Interviewer: The target is dolichol monophosphate mannose synthase from Enterobacterales, with this sequence: MTSSNLCYTRSDISYCIWLYLCGKQVSCGTSEIGSEFGLSVYQARYYLLQLCRENKVRRLLSGRGRPALWLGVKSPSTLDCIMSVVK

The starting design is a 92-residue minibinder: QMSRRQMRRALIGAIRQLLEMLRAGEASERLFEALLFALRNGARISGERGRRQLERLAREMRRAIERIRRPREIREASIRIAEAGLRILESQ

The two are predicted to dock like this:
Amino acid sequence: MTSSNLCYTRSDISYCIWLYLCGKQVSCGTSEIGSEFGLSVYQARYYLLQLCRENKVRRLLSGRGRPALWLGVKSPSTLDCIMSVVK
Amino acid sequence: QMSRRQMRRALIGAIRQLLEMLRAGEASERLFEALLFALRNGARISGERGRRQLERLAREMRRAIERIRRPREIREASIRIAEAGLRILESQ
Repeated sequence: MTSSNLCYTRSDISYCIWLYLCGKQVSCGTSEIGSEFGLSVYQARYYLLQLCRENKVRRLLSGRGRPALWLGVKSPSTLDCIMSVVK
Repeated sequence: QMSRRQMRRALIGAIRQLLEMLRAGEASERLFEALLFALRNGARISGERGRRQLERLAREMRRAIERIRRPREIREASIRIAEAGLRILESQ
């Protein structure tokens, strides 16, 4: 085991972001996700866009010049994804 | 690679989703096992007090899976255990 900041080899940060968003059930800004996961805004956006391509996150457009909001989308594979993180 | 904070946030999200499934009436062995694994992982990343509390909940969950015959009774126990696990994880 590493230091107090333990790492899990089967954990994918994008899946963990998705789990967080689905559990929260409200939309989040990119900077909030970055803060929660210790990521830069650019890293957080990278994972969020990947999740959008996989239909696990929906990008909510609130208008010109407003920050993007992201909402977790449940899928038929939700339990499989949870198992991949926790097992 | 994930830190304890990152994993704690993911586990809270995971248990919330499991709880939603349980409350909707789902009662599969895989669902119960997912909760058990989530509680064990929560214990591993918690401080001493949180670890003891979450290990106790994990033991309660395992006993429910092993000893209760009716899946709906396991589901009802699982709901209470998941709710308790969330309170512990969210308090950290």

Where do they meet?

Designer: At a mostly helical site. Binder helix 1 runs past target F37, Y20 and C16 toward I82, while helix 2 covers target L79, M83 and V86. Target E36, K74 and D80 supply salt bridges. These structures and the binding effects are model predictions, so experiments might show something different.

Interviewer: With the starting design as the running best, what does the binder replacement A10->S do?

Designer: A10, in helix 1, rests against target C16. Serine is predicted to diminish binding. It keeps that contact, but its hydroxyl probably suits the nonpolar surroundings less well.

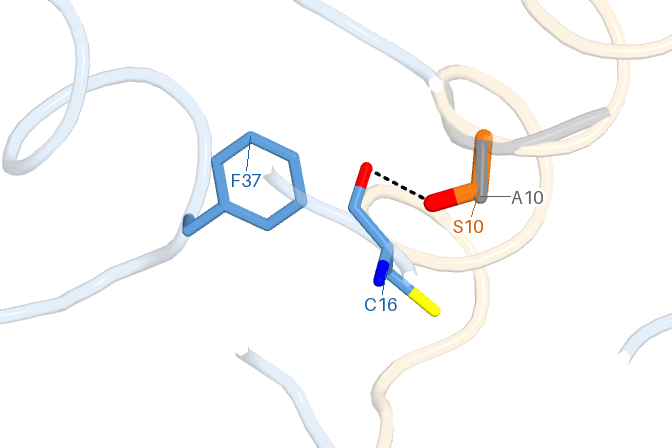
A10->S near target C16 and F37, with the old side chain gray, the new one orange and target residues blue. Dashes in these pictures mark polar contacts in a single prediction; the text goes by what most predictions agree on, which may be fewer bonds.

Interviewer: What about S3->V, A14->V and N41->Y together?

Designer: Loop residue S3 grazes target N5, A14 in helix 1 touches target I82, and N41 in helix 2 lies against target V86, hydrogen bonding to its backbone. This mutant is predicted to diminish binding sharply and has no reliable bound structure. Tyrosine may disrupt the hydrogen bond, but the replacements can't be judged separately.

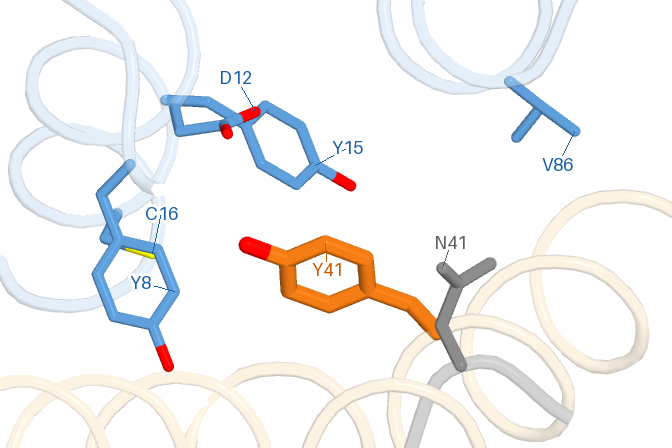
N41->Y near target Y8, Y15 and V86.

Interviewer: And A14->I alone?

Designer: A14 reaches only target I82. Isoleucine is predicted to boost binding greatly, making this the running best. It meets target L19, I82, V85 and V86, apparently filling a hydrophobic pocket. Elsewhere, binder Q17 gains target G23 and binder L31 gains target L79, though binder R16 now sits near the like charge of target K24.

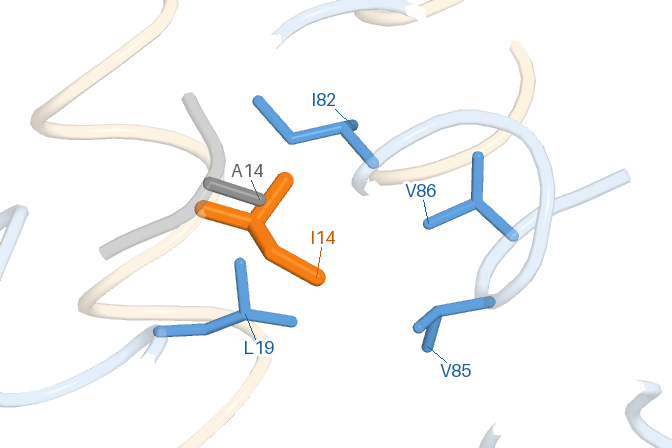
A14->I among target L19, I82, V85 and V86.

Interviewer: How does F37->L fare?

Designer: Binder F37, in helix 2, covers target M83, V86 and K87. Predicted binding is essentially unchanged, so phenylalanine stays. Leucine reaches the same residues, suggesting that the ring is dispensable.

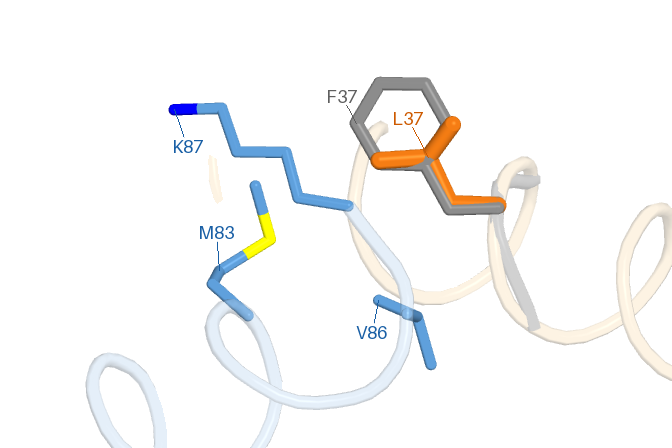
Binder F37->L beside target M83, V86 and K87.

Interviewer: What happens with L11->K?

Designer: L11, in helix 1, only brushes target V86. Lysine is predicted to diminish binding severely, leaving the binder's placement uncertain. A charge may be costly beside this nonpolar surface, or leucine may support the binder's own fold.

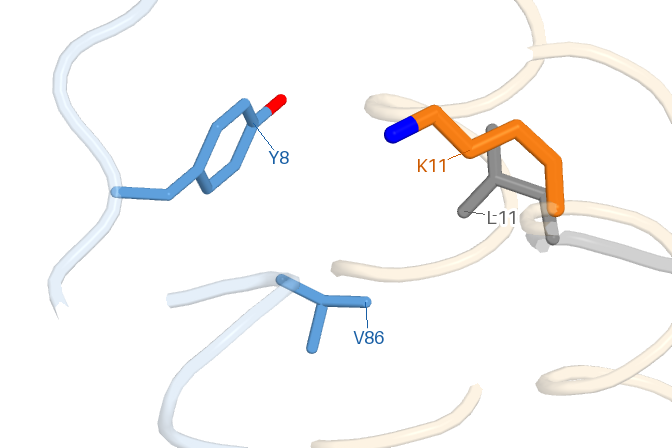
L11->K overlaid on the earlier pose, near target Y8 and V86.

Interviewer: And A10->I?

Designer: Swapping the alanine against target C16 for isoleucine is predicted to diminish binding greatly. No dependable complex emerges. Taken with serine, this suggests a tight spot that favors a small, nonpolar side chain.

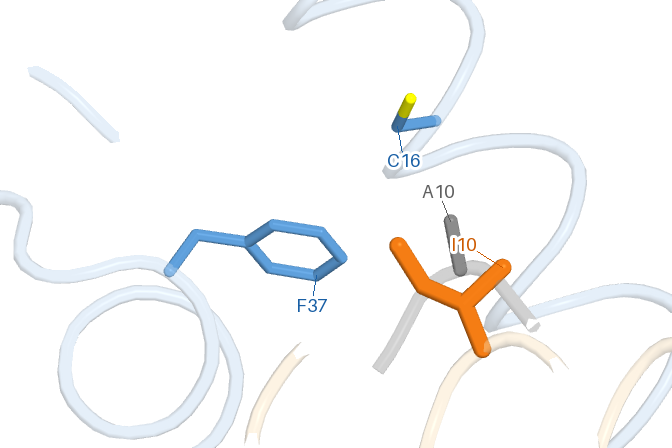
A10->I beside target C16 and F37.

Interviewer: What does E20->W do?

Designer: E20, in helix 1, hydrogen bonds to target Q25 and forms a salt bridge with target K74. The replacement is predicted to diminish binding. Tryptophan leans on Q25, which probably doesn't repay the lost polar interactions.

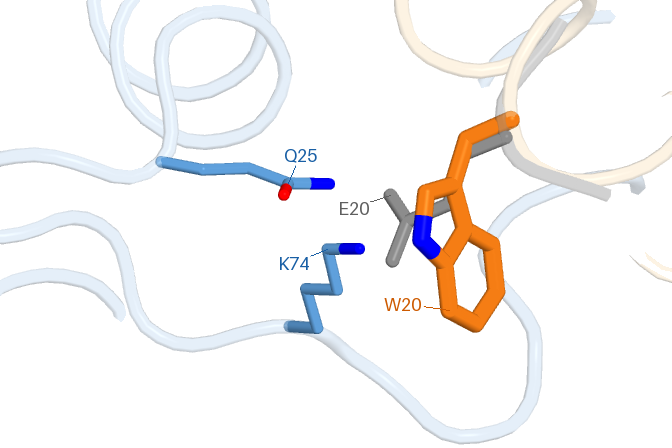
E20->W with target Q25 and K74.

Interviewer: Suppose I14->A, L31->A and N41->S are combined?

Designer: I14 occupies the pocket, L31 in helix 2 touches target L79, and N41 hydrogen bonds to target Y8 and the V86 backbone. Together these are predicted to diminish binding substantially. A14 retains only I82, A31 still meets L79, and S41 keeps the backbone bond but loses Y8. Given the earlier comparison of alanine and isoleucine, emptying the pocket likely contributes.

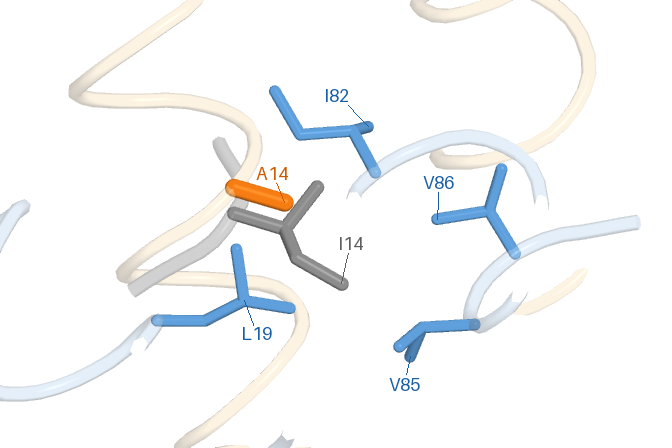
I14->A among target L19, I82, V85 and V86.

Interviewer: How about L18->F?

Designer: L18, in helix 1, sits against target I82. Phenylalanine is predicted to diminish binding sharply, and the binder can't be placed with confidence. The rigid ring may not fit the space leucine occupies.

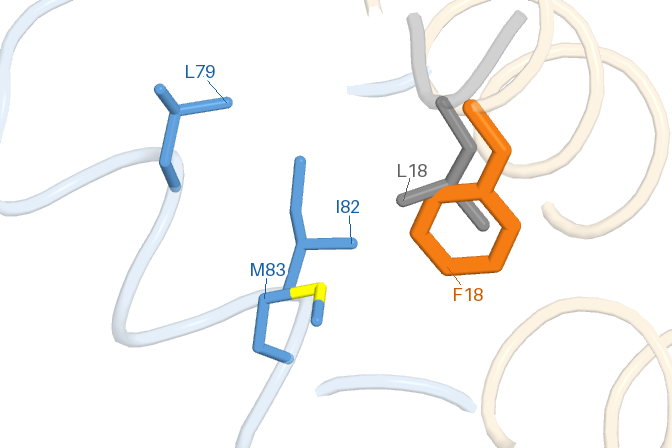
L18->F near target L79, I82 and M83.

Interviewer: What comes of M7->I, R9->F and A34->I?

Designer: In helix 1, M7 touches target Y8, while R9 lies along target Y20, E36 and F37, pairing its charge with E36. A34, in helix 2, skims target L79, I82, M83 and V86. The combination is predicted to diminish binding heavily. The binder shifts: I7 meets target L6, F9 meets target Y20 and K24, and I34 meets target I82 and M83. Binder I14 loses target V85, so the new shapes may push the helices out of register.

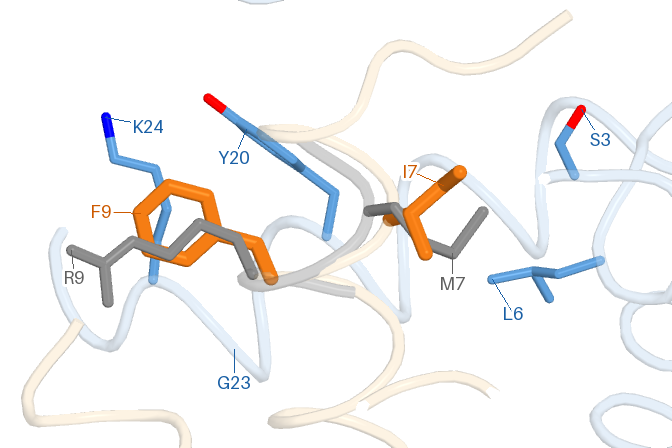
R9->F and M7->I near target L6, Y20 and K24, with the old binder overlaid on the new pose.

Interviewer: And I14->W?

Designer: I14 nestles among target L19, I82, V85 and V86. Putting tryptophan there is predicted to diminish binding drastically, with no trustworthy bound arrangement. It is probably too large for the pocket.

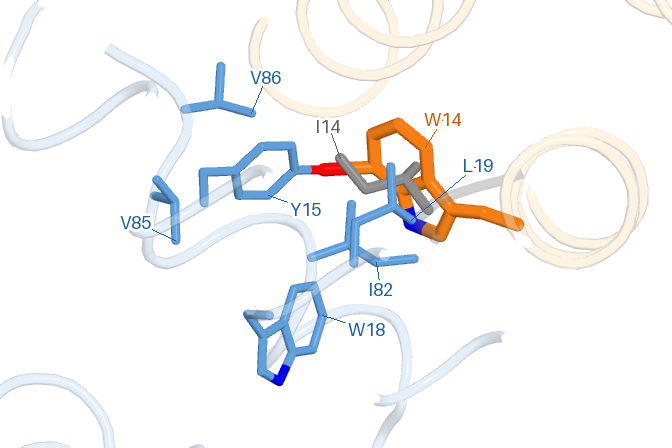
I14->W with target L19, I82, V85 and V86.

Interviewer: What about R9->L?

Designer: R9 contacts target Y20 and F37 and has that salt bridge to E36. Leucine is predicted to boost binding and joins I14 in the running best. It touches the same residues, while binder R5 takes over the salt bridge, giving up a hydrogen bond to the target S35 backbone. Binder M7 also loses target Y8. Position 9 seems mainly to need nonpolar contact of a suitable shape.

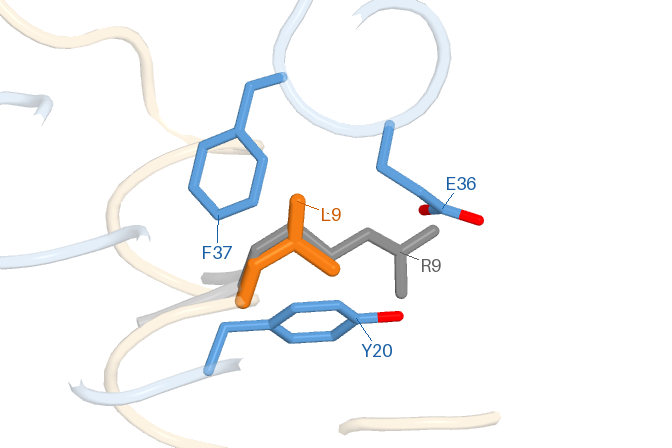
R9->L beside target Y20, E36 and F37.

Interviewer: How do M7->Y, R30->W and E33->D fare?

Designer: M7 now touches target L6. In helix 2, R30 contacts target L79 and M83 and forms a salt bridge with D80, while E33 has no consistent target partner. This mutant is predicted to diminish binding greatly, and its placement is unresolved. Aromatic bulk or the loss of arginine could be responsible.

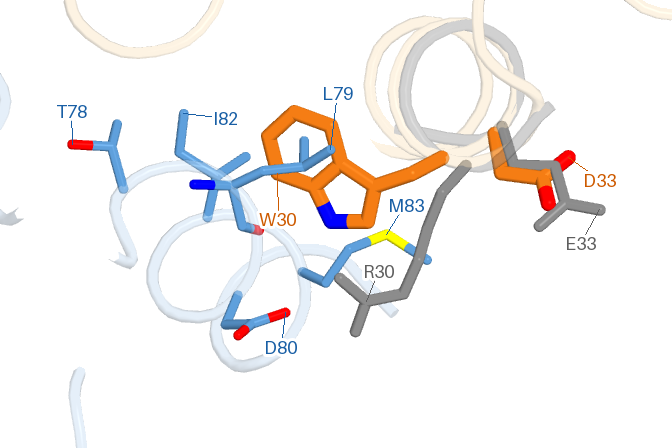
R30->W and E33->D overlaid on the earlier pose, near target L79, D80 and M83.

Interviewer: And M21->N?

Designer: M21, in helix 1, rests on target T78. Asparagine is predicted to diminish binding steeply. It touches target L79 instead, while binder I14 loses target V85 and binder L18 loses target I82, which binder Q17 now meets. Methionine's longer, nonpolar chain may help seat the helix.

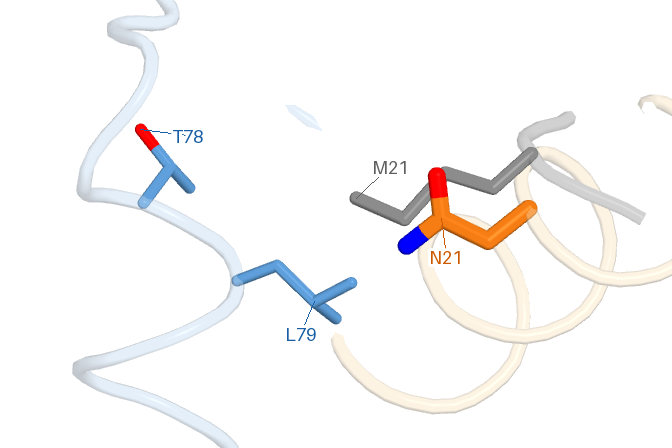
M21->N beside target T78 and L79.

Interviewer: What happens with M2->V, F37->L and R70->D?

Designer: Loop residue M2 touches target S11, I13 and C16, binder F37 covers target M83, V86 and K87, and R70, in another loop, has no lasting target contact. The set is predicted to boost binding, and all three enter the running best. V2 meets target D12, I13 and C16, L37 keeps the same partners, and D70 gains none. Binder M7 moves from target L6 to V85, and binder I14 loses target V86. F37->L was neutral earlier, which hints at the other replacements, but the contacts don't clearly explain the gain.

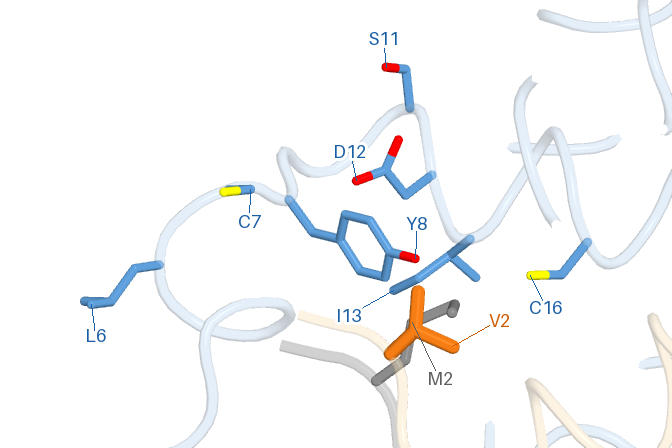
M2->V near target S11, D12, I13 and C16.

Interviewer: What about L9->F, A34->G and N41->D?

Designer: L9 contacts target Y20, E36 and F37, A34 lightly touches the patch around target M83, and N41 bonds to the target V86 backbone. These replacements are predicted to diminish binding severely. In a shifted pose, F9 meets target F37 and G38, G34 grazes M83, and D41 hydrogen bonds to target Y8 and the K87 backbone. Binder R5 loses its salt bridge. Glycine may loosen helix 2, and aspartate lacks asparagine's hydrogen bond donor, but no cause is isolated.

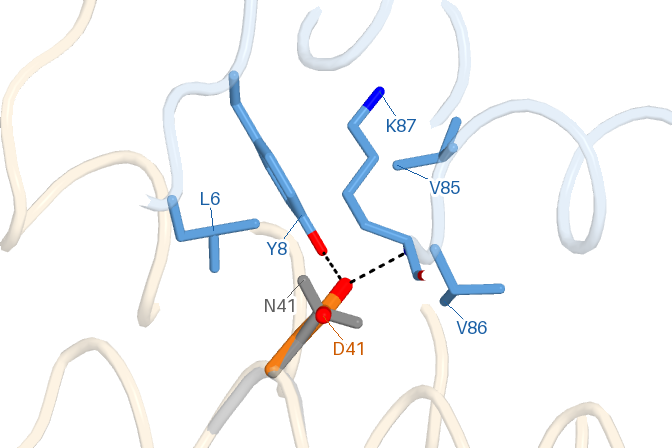
N41->D near target Y8, V86 and K87, with the old binder overlaid on the new pose.

Interviewer: And I14->F?

Designer: I14 currently touches target L19, I82 and V85. The ring is predicted to diminish binding strongly. It keeps only I82, and binder L18 loses its own contact there. The pocket apparently selects for shape as well as hydrophobicity.

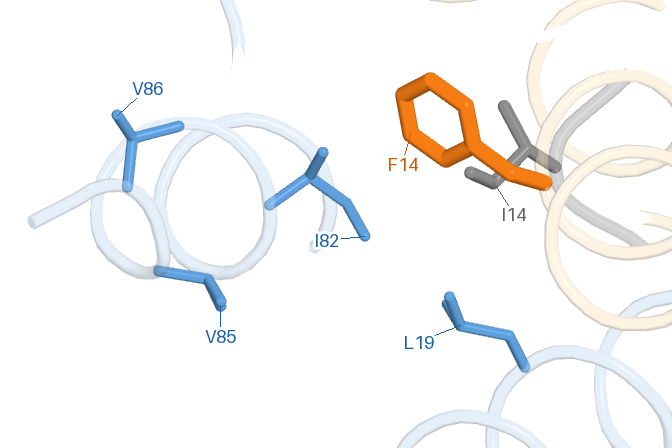
I14->F among target L19, I82, V85 and V86.

Interviewer: What does R30->Q do?

Designer: R30 lies against target L79 and forms a salt bridge with D80. Glutamine is predicted to leave binding about level, so arginine stays. Q30 keeps L79 and hydrogen bonds to D80, which may substitute for the charge pair.

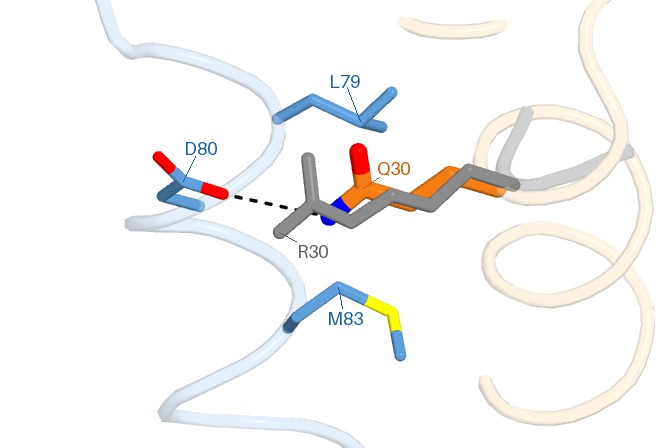
R30->Q beside target L79, D80 and M83.

Interviewer: Which design is best overall?

Designer: The one carrying M2->V, R9->L, A14->I, F37->L and R70->D. Its modelled interface is confident, and it is predicted to bind far better than the start. Its sequence is: QVSRRQMRLALIGIIRQLLEMLRAGEASERLFEALLLALRNGARISGERGRRQLERLAREMRRAIERIRDPREIREASIRIAEAGLRILESQ

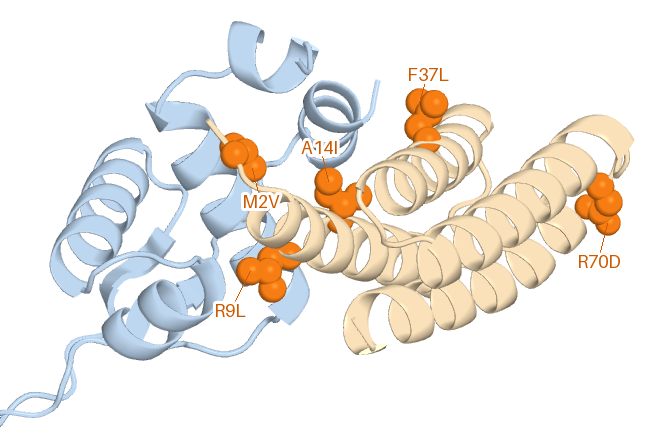
The final complex, with the target pale blue, the binder pale orange and side chains that differ from the start as orange spheres.

Interviewer: So what does this target want from a binder?

Designer: The predictions favor closely fitted nonpolar side chains along binder helix 1. Isoleucine at 14 suits the pocket formed by target L19, I82 and V85, supported by a small alanine at binder position 10, leucines at 9, 11 and 18, and methionine at 21. On helix 2, either leucine or phenylalanine at 37 covers target M83 and V86.

Around that core, they favor polar partners: glutamate at 20 for target Q25 and K74, and arginine or glutamine at 30 for target D80. The best design also pairs binder R5 with target E36 and binder N41 with the target V86 backbone, though neither is tested alone. The predictions argue against aromatic rings at 14 or 18, bulk or polarity at 10, lysine at 11, tryptophan at 20 and a short polar side chain at 21.